Mutating a nanobody against a GGDEF domain-containing protein

The target was a GGDEF domain-containing protein from Sulfolobaceae: MDGIKAGLLKLKEITQDVKVFRFEDQYTLVGIAKVGCRDKSKIVDAVLDEVYKHGDEFNLTILLLTRDSFEKIKDSLGEDITERVLAGSEEVL

The starting nanobody, numbered sequentially along its chain, was: QVQLQESGGGLVQAGGSLRLSCTVSGRLSKTSAVGWFRQAAGKGREFVAAMIWSIDSTYHTDSVKGRFTISKDSAKNTMYLQMNSLKPEDTAVYYCAHSPFLRFQGRSEKYDNWGQGTQVTVSS

Here is the predicted structure of the unmutated complex.
């Protein structure tokens, strides 16, 4: 969870609206923006670099979505664990 | 049981354009990712571009950004790669691939299903 929290906080430097979801052993880190991001690959790399500082044990995907795209897919992402991750209380198991 | 079939490869002069197609058979979900990889002779598979099938979220590697565009036609269950301003270094076998859950970030081992590949050759 330390790595996921670090990744979430790094993404928050880039976009204000961030979430993390869990489905089984898969984590999905979402940044939500009003317009499409032109430099998605650079943002993803920066977030992954931050996560990897804490170990590389997560099945992690990073999505940069518009609000409309997020609303279409959000119910397929599993449990929203954003608040638990930010509080540091989510057990990774 | 997702199956993929590429088409549209061929020989083209530098500066030219080519459109690859990837026809998908089988069930795709809201979280399916479909993408393009390429493999030049003597090299490993390199990520080119991918999209999440259900939404307008696409990702291109830096070397093709602005030249290649990934898109889809949902009615035909077909993904496309429009390749413009082709260079000799774009010469490769191009593969389309599918991942059932959001394996969007370019790692070939995260894709479960692959097409047979289509050769693109760009002459100088």
């Amino acid at each position: 969870m330390d790595g996921i929290k670090a990744g979430l906080l790094k993404l928050k430097e880039i976009t204000q609206d961030v979430k993390v979801f869990r489905f089984e052993d898969q984590y999905t880190l979402v940044g939500i923006a009003k317009v499409g991001c032109r430099d998605k690959s650079k943002i993803v790399d920066a977030v992954l670099d931050e996560v990897y500082k804490h170990g590389d044990e997560f099945n992690l995907t990073i999505l940069l979505l518009t609000r409309d795209s997020f609303e279409k897919i959000k119910d397929s992402l599993g449990e929203d664990i954003t608040e638990r991750v930010l509080a540091g209380s989510e057990e990774v198991l | 049981q997702v199956q993929l079939q590429e088409s549209g490869g061929g020989l083209v002069q530098a500066g030219g354009s080519l459109r690859l197609s990837c026809t998908v058979s089988g069930r795709l979900s809201k979280t399916s990712a479909v993408g393009w990889f390429r493999q030049a002779a003597g090299k490993g598979r390199e990520f080119v571009a991918a999209m999440i099938w259900s939404i307008d979220s696409t990702y291109h590697t830096d070397s093709v950004k602005g030249r290649f565009t990934i898109s889809k036609d949902s009615a035909k269950n077909t993904m496309y790669l429009q390749m413009n301003s082709l260079k000799p270094e774009d010469t490769a076998v191009y593969y389309c691939a599918h991942s059932p859950f959001l394996r969007f970030q370019g790692r070939s081992e995260k894709y479960d299903n692959w097409g047979q590949g289509t050769q693109v050759t760009v002459s100088s």

All structures and binding outcomes here were computed, not measured.

1. We began with F104L in the nanobody's CDR3, where Phe104 only grazed the target's Thr61. This candidate was predicted to bind better than the start and became the best design so far. Leu104 lay against both Thr61 and Leu63, suggesting that a smaller, branched side chain fitted this strand more closely.

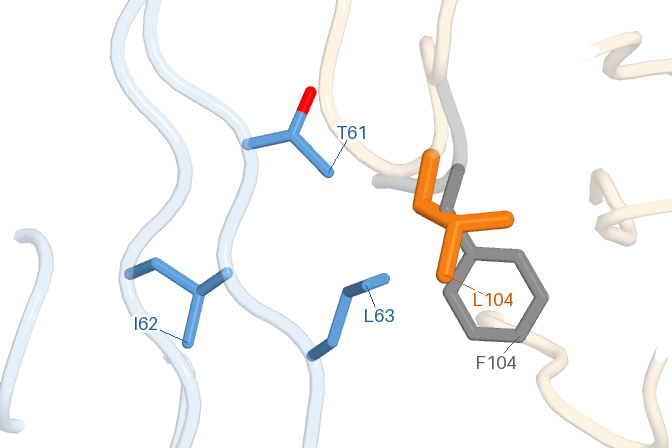
F104L beside the target's Thr61, Ile62 and Leu63, with the old side chain gray, the new one orange and target residues blue. Here and below, any dashes link polar atoms that lie close in one sampled model; the text goes by what most predictions agree on, which may be fewer bonds.

2. I55T changed a CDR2 isoleucine nestled among the target's Leu65, Ser69, Lys72 and Ile73. The candidate was predicted to bind worse than the best design so far. Thr55 kept Leu65 and Ser69 but lost Lys72 and Ile73, probably because it was too short and polar for this largely nonpolar patch.

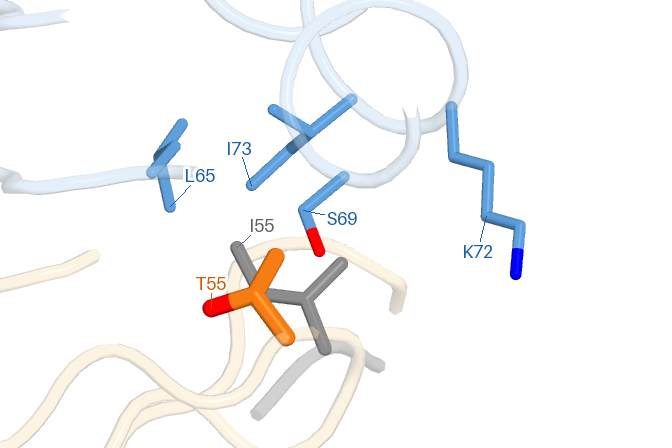
I55T with the target's Leu65, Ser69, Lys72 and Ile73.

3. Next came Q105I in CDR3. Gln105 touched the target's Val44, Leu48 and Ile62 and hydrogen-bonded to the Ile62 backbone. Predicted binding was far worse. The candidate could not be placed on the target with confidence, so its contacts were unknown, but an isoleucine side chain could not have supplied that hydrogen bond.

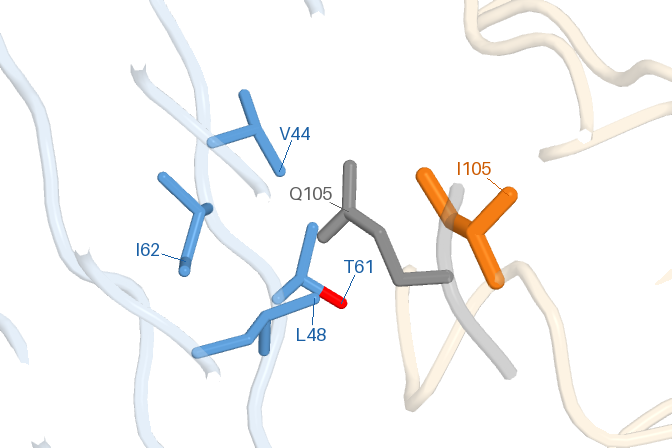
Q105I laid onto the earlier design's pose, near the target's Val44, Leu48, Thr61 and Ile62.

4. Y59M replaced a CDR2 tyrosine that rested on the target's Val44 and hydrogen-bonded to Asp45. This one was predicted to bind worse. Met59 touched Lys40 instead, and the nanobody's Lys65 lost its salt bridge to Asp45. Tyrosine's ring and hydroxyl seemed to suit this partly nonpolar, partly charged helix.

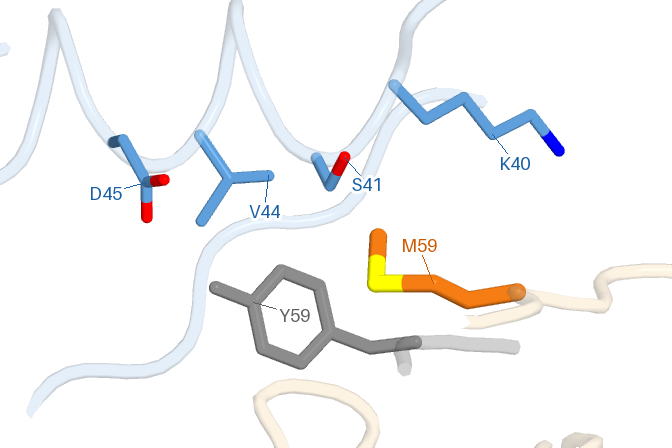
Y59M with the target's Lys40, Ser41, Val44 and Asp45.

5. With R103N we came to a CDR3 arginine that leaned on the target's Gln26 and hydrogen-bonded to it. The candidate was predicted to bind better, and the mutation joined F104L in the best design so far. The backbone hydrogen bond to the target's Thr61 passed from the nanobody's Leu102 to Asn103, and its Lys110 gained a salt bridge to the target's Asp25. The shorter side chain may have let the loop settle more favorably.

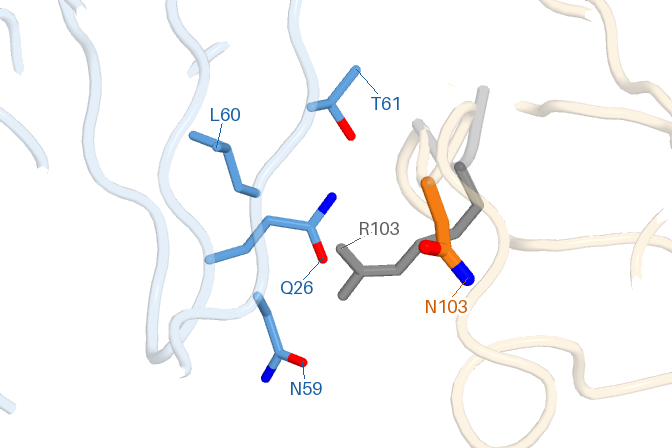
R103N with the target's Gln26, Asn59, Leu60 and Thr61.

6. I55L/F101L combined mutations in CDR2 and CDR3. Ile55 sat in its patch around the target's Leu65 and Ile73, while Phe101 touched Phe23, Gln26 and Leu77. Together they were predicted to bind far worse. Leu55 lost Leu65, and Leu101 kept only Phe23. Thinner packing at both sites was a plausible cause, though their shares could not be separated.

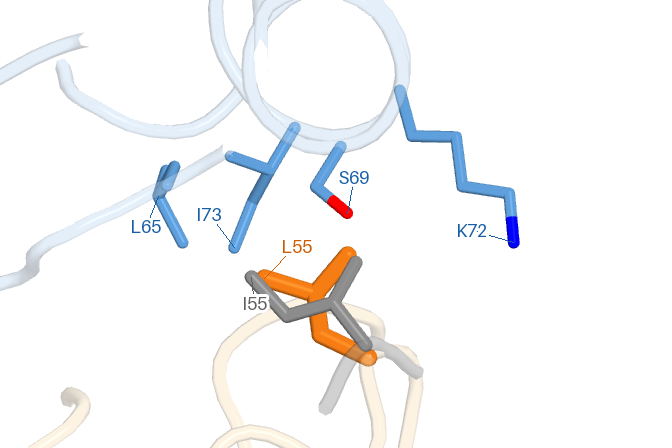
I55L with the target's Leu65, Ser69, Lys72 and Ile73.

7. Q105V returned to the glutamine that touched the target's Leu48 and hydrogen-bonded to the Ile62 backbone. The prediction was for far worse binding. Val105 merely brushed Val44 and Leu48, and the nanobody's Asn103 lost its bond to Thr61. As with isoleucine, the likely problem was the absence of glutamine's long reach and polar tip.

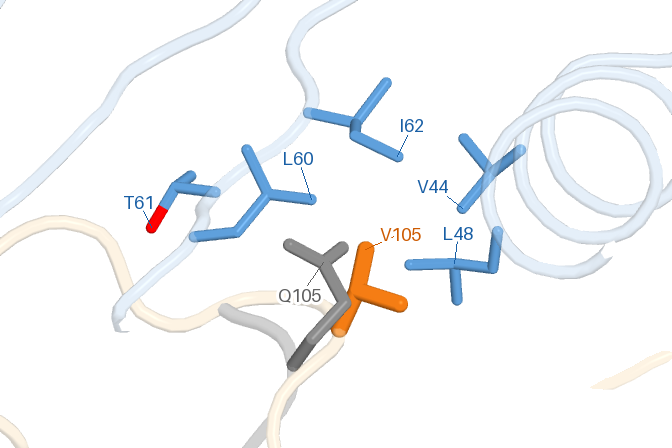
Q105V with the target's Val44, Leu48, Leu60, Thr61 and Ile62.

8. L102H altered a CDR3 leucine lying against the target's Thr28 and Thr61. It was predicted to bind far worse. Yet His102 hydrogen-bonded to Thr28, made a backbone bond to Thr61 and reached Leu63 and Leu77. Meanwhile, the nanobody's Tyr59 and Lys65 both let go of the target's Asp45. Accommodating the polar ring may have shifted the rest of the interface.

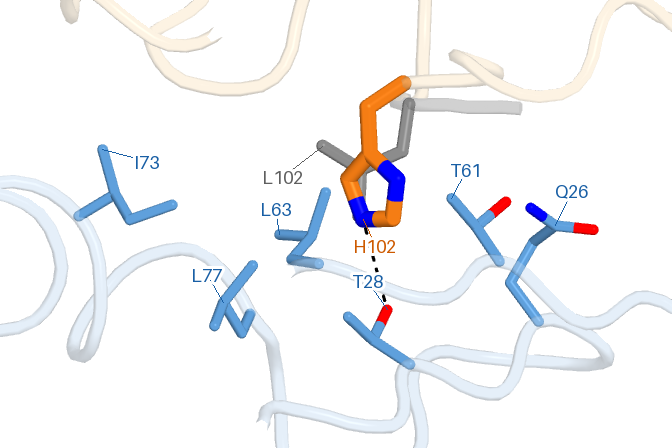
L102H with the target's Gln26, Thr28, Thr61, Leu63, Ile73 and Leu77.

9. F101R put a charge where the nanobody's Phe101 met the target's Phe23, Gln26 and Leu77. Predicted binding stayed about the same, and phenylalanine was retained. Arg101 still touched Phe23 and Gln26, and hydrogen-bonded to Gln26 and the backbones of Ser76 and Leu77. These bonds perhaps made up for the missing aromatic ring.

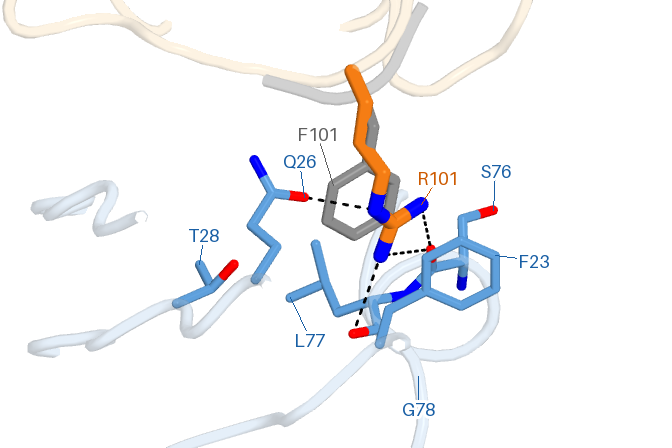
F101R with the target's Phe23, Gln26, Thr28, Ser76, Leu77 and Gly78.

10. F101M offered a flexible, nonpolar side chain in place of the same ring against the target's Phe23, Gln26 and Leu77. This candidate was predicted to bind worse. Met101 kept the same partners, so the contacts did not explain the drop. It may have lacked both phenylalanine's flat surface and arginine's compensating hydrogen bonds.

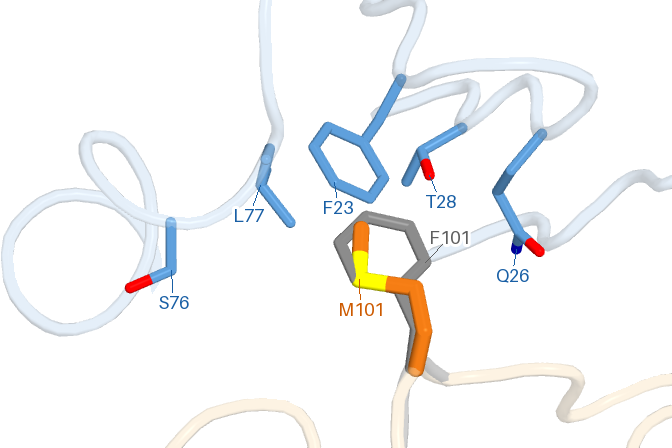
F101M with the target's Phe23, Gln26, Thr28, Ser76 and Leu77.

11. Back in CDR2, S57D replaced a serine that scarcely reached the target's Leu63 and Leu65. The candidate was predicted to bind about as well as the best design so far and was not kept. Asp57 formed a salt bridge with Lys40 and touched Leu65. Stripping water from the charged groups may have offset the benefit of pairing them.

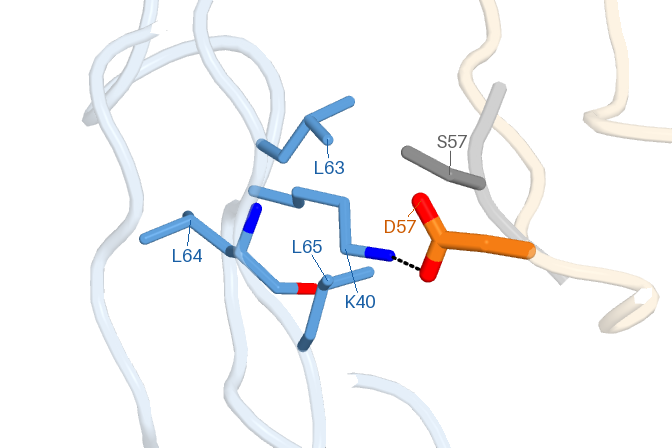
S57D with the target's Lys40, Leu63, Leu64 and Leu65.

12. L102P revisited the leucine beside the target's Thr28 and Thr61. Binding was predicted to be worse. Pro102 traded both threonines for Leu63, and the nanobody's Asn103 lost its backbone bond to Thr61. Proline's constrained backbone probably reshaped this stretch of CDR3.

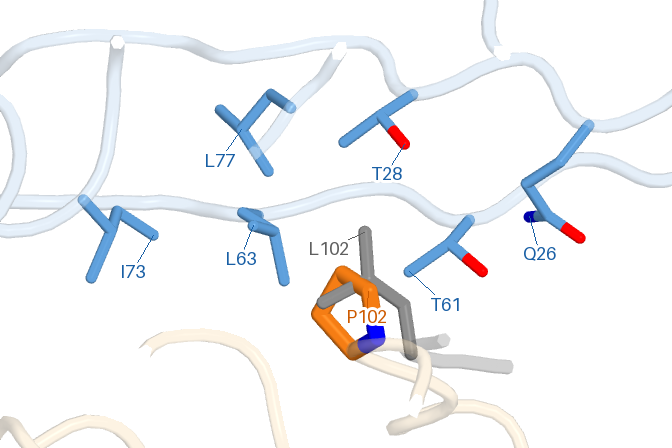
L102P with the target's Gln26, Thr28, Thr61, Leu63, Ile73 and Leu77.

13. Y59G removed the side chain that touched the target's Val44 and hydrogen-bonded to Asp45. The resulting candidate was predicted to bind worse. Gly59 made no lasting contact, and the salt bridge from the nanobody's Lys65 to Asp45 disappeared, as it had with methionine. Tyrosine may therefore have helped position that lysine too.

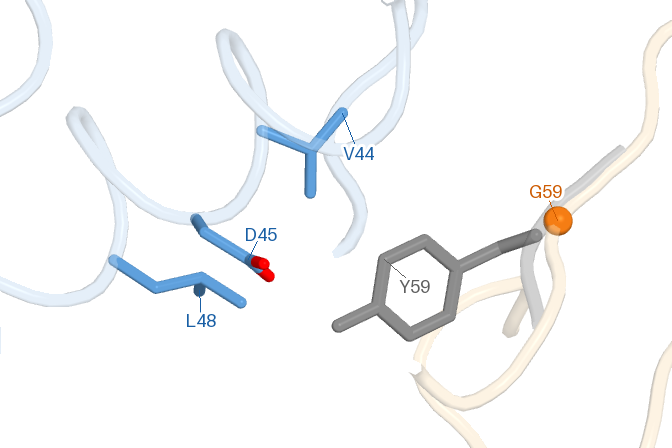
Y59G with the target's Val44, Asp45 and Leu48.

14. S57F placed a large ring where the nanobody's Ser57 lightly touched the target's Leu63 and Leu65. Predicted binding was essentially unchanged, so serine stayed. Phe57 spread across Lys40, Leu63, Leu64 and Leu65. The site evidently had room, but the added contacts did not explain the lack of gain.

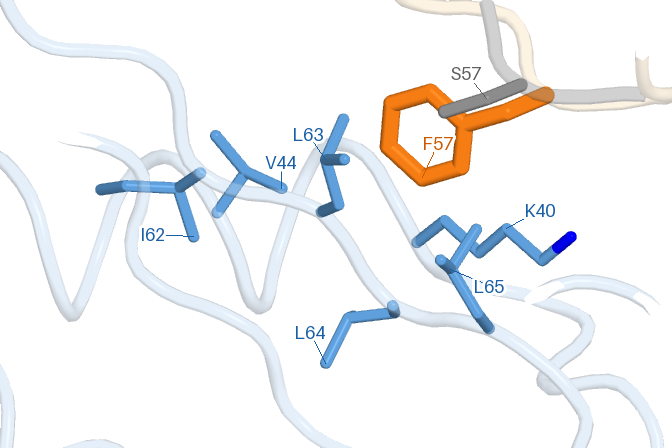
S57F with the target's Lys40, Val44, Ile62, Leu63, Leu64 and Leu65.

15. I55V/L102W shortened the isoleucine in the target's Leu65 and Ile73 patch and enlarged the leucine beside Thr28 and Thr61. The pair was predicted to bind far worse. Val55 lost Leu65 and Lys72. Trp102 hydrogen-bonded to both threonines and reached Ser76 and Leu77, while the nanobody's Phe101 lost Leu77 and Asn103 lost its bond to Thr61. Underfilling one site, crowding the other, or both could have been responsible.

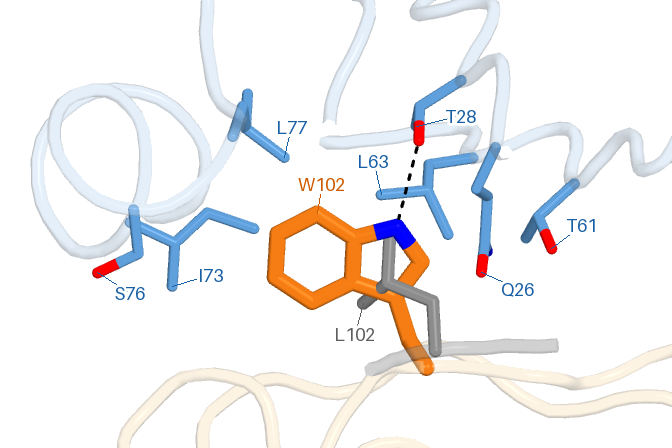
L102W with the target's Gln26, Thr28, Thr61, Leu63, Ile73, Ser76 and Leu77.

16. I52M changed a CDR2 residue resting on the target's Leu63. The candidate was predicted to bind neither better nor worse, and was set aside. Met52 had no persistent partner, suggesting that the Leu63 contact mattered little, although new CDR3 hydrogen bonds to the target's Gln26 and Phe58 may have compensated.

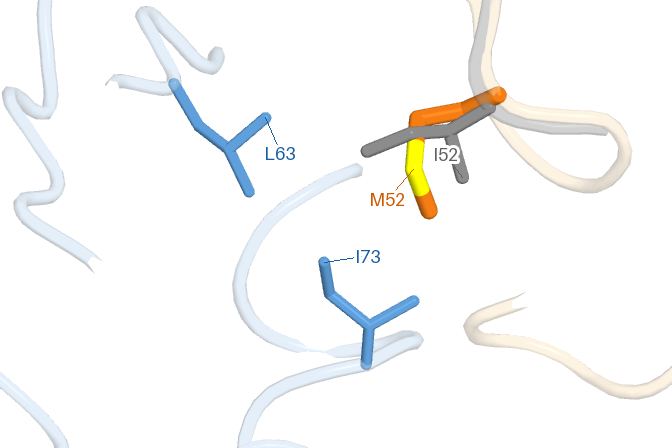
I52M with the target's Leu63 and Ile73.

17. S57E/R107K changed the serine near the target's Leu63 and Leu65, along with a CDR3 arginine that touched and hydrogen-bonded to the target's Asn59. This candidate was predicted to bind better, and both mutations were kept. The nanobody's Glu57 lay against Lys40 and Leu65 and formed a salt bridge with Lys40, while Lys107 hydrogen-bonded to the backbone of the target's Phe58. Neither mutation was tried alone, and aspartate had made a similar bridge without benefit, so neither could take the credit.

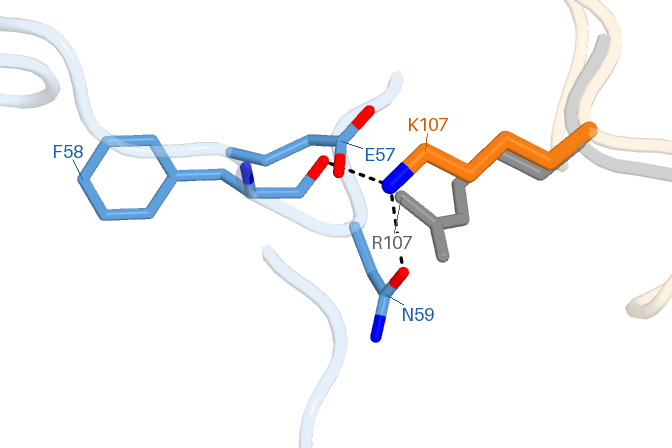
R107K with the target's Glu57, Phe58 and Asn59.

The best design overall carried S57E/R103N/F104L/R107K and was predicted to bind far better than the start, with moderate confidence in its modelled interface. Its sequence was: QVQLQESGGGLVQAGGSLRLSCTVSGRLSKTSAVGWFRQAAGKGREFVAAMIWSIDETYHTDSVKGRFTISKDSAKNTMYLQMNSLKPEDTAVYYCAHSPFLNLQGKSEKYDNWGQGTQVTVSS

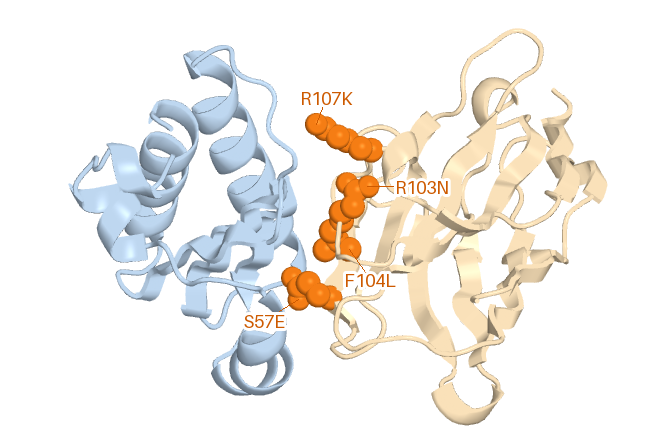
The final complex, with the target pale blue, the nanobody pale orange and side chains that differ from the start as orange spheres.

So what did this target want? In CDR3, the predictions favored Gln105, able to hydrogen-bond to the target's Ile62 backbone, and a medium-sized, nonpolar Leu102 against Thr28 and Thr61. They preferred Asn103 to arginine and Leu104 to phenylalanine. Position 101, facing the target's Phe23, Gln26 and Leu77, did best with an aromatic ring or a hydrogen-bonding arginine.

In CDR2, they favored Ile55 filling the patch between the target's Leu65 and Ile73, and Tyr59 spanning Val44 and Asp45. Positions 52 and 57 were more tolerant, and the nanobody's Glu57 and Lys107 were supported only as a pair.

The predictions argued against branched nonpolar residues at 105, histidine or proline at 102, methionine at 101, threonine at 55 and loss of the tyrosine at 59. Extra contacts alone were a poor guide, especially when they came at the expense of existing ones.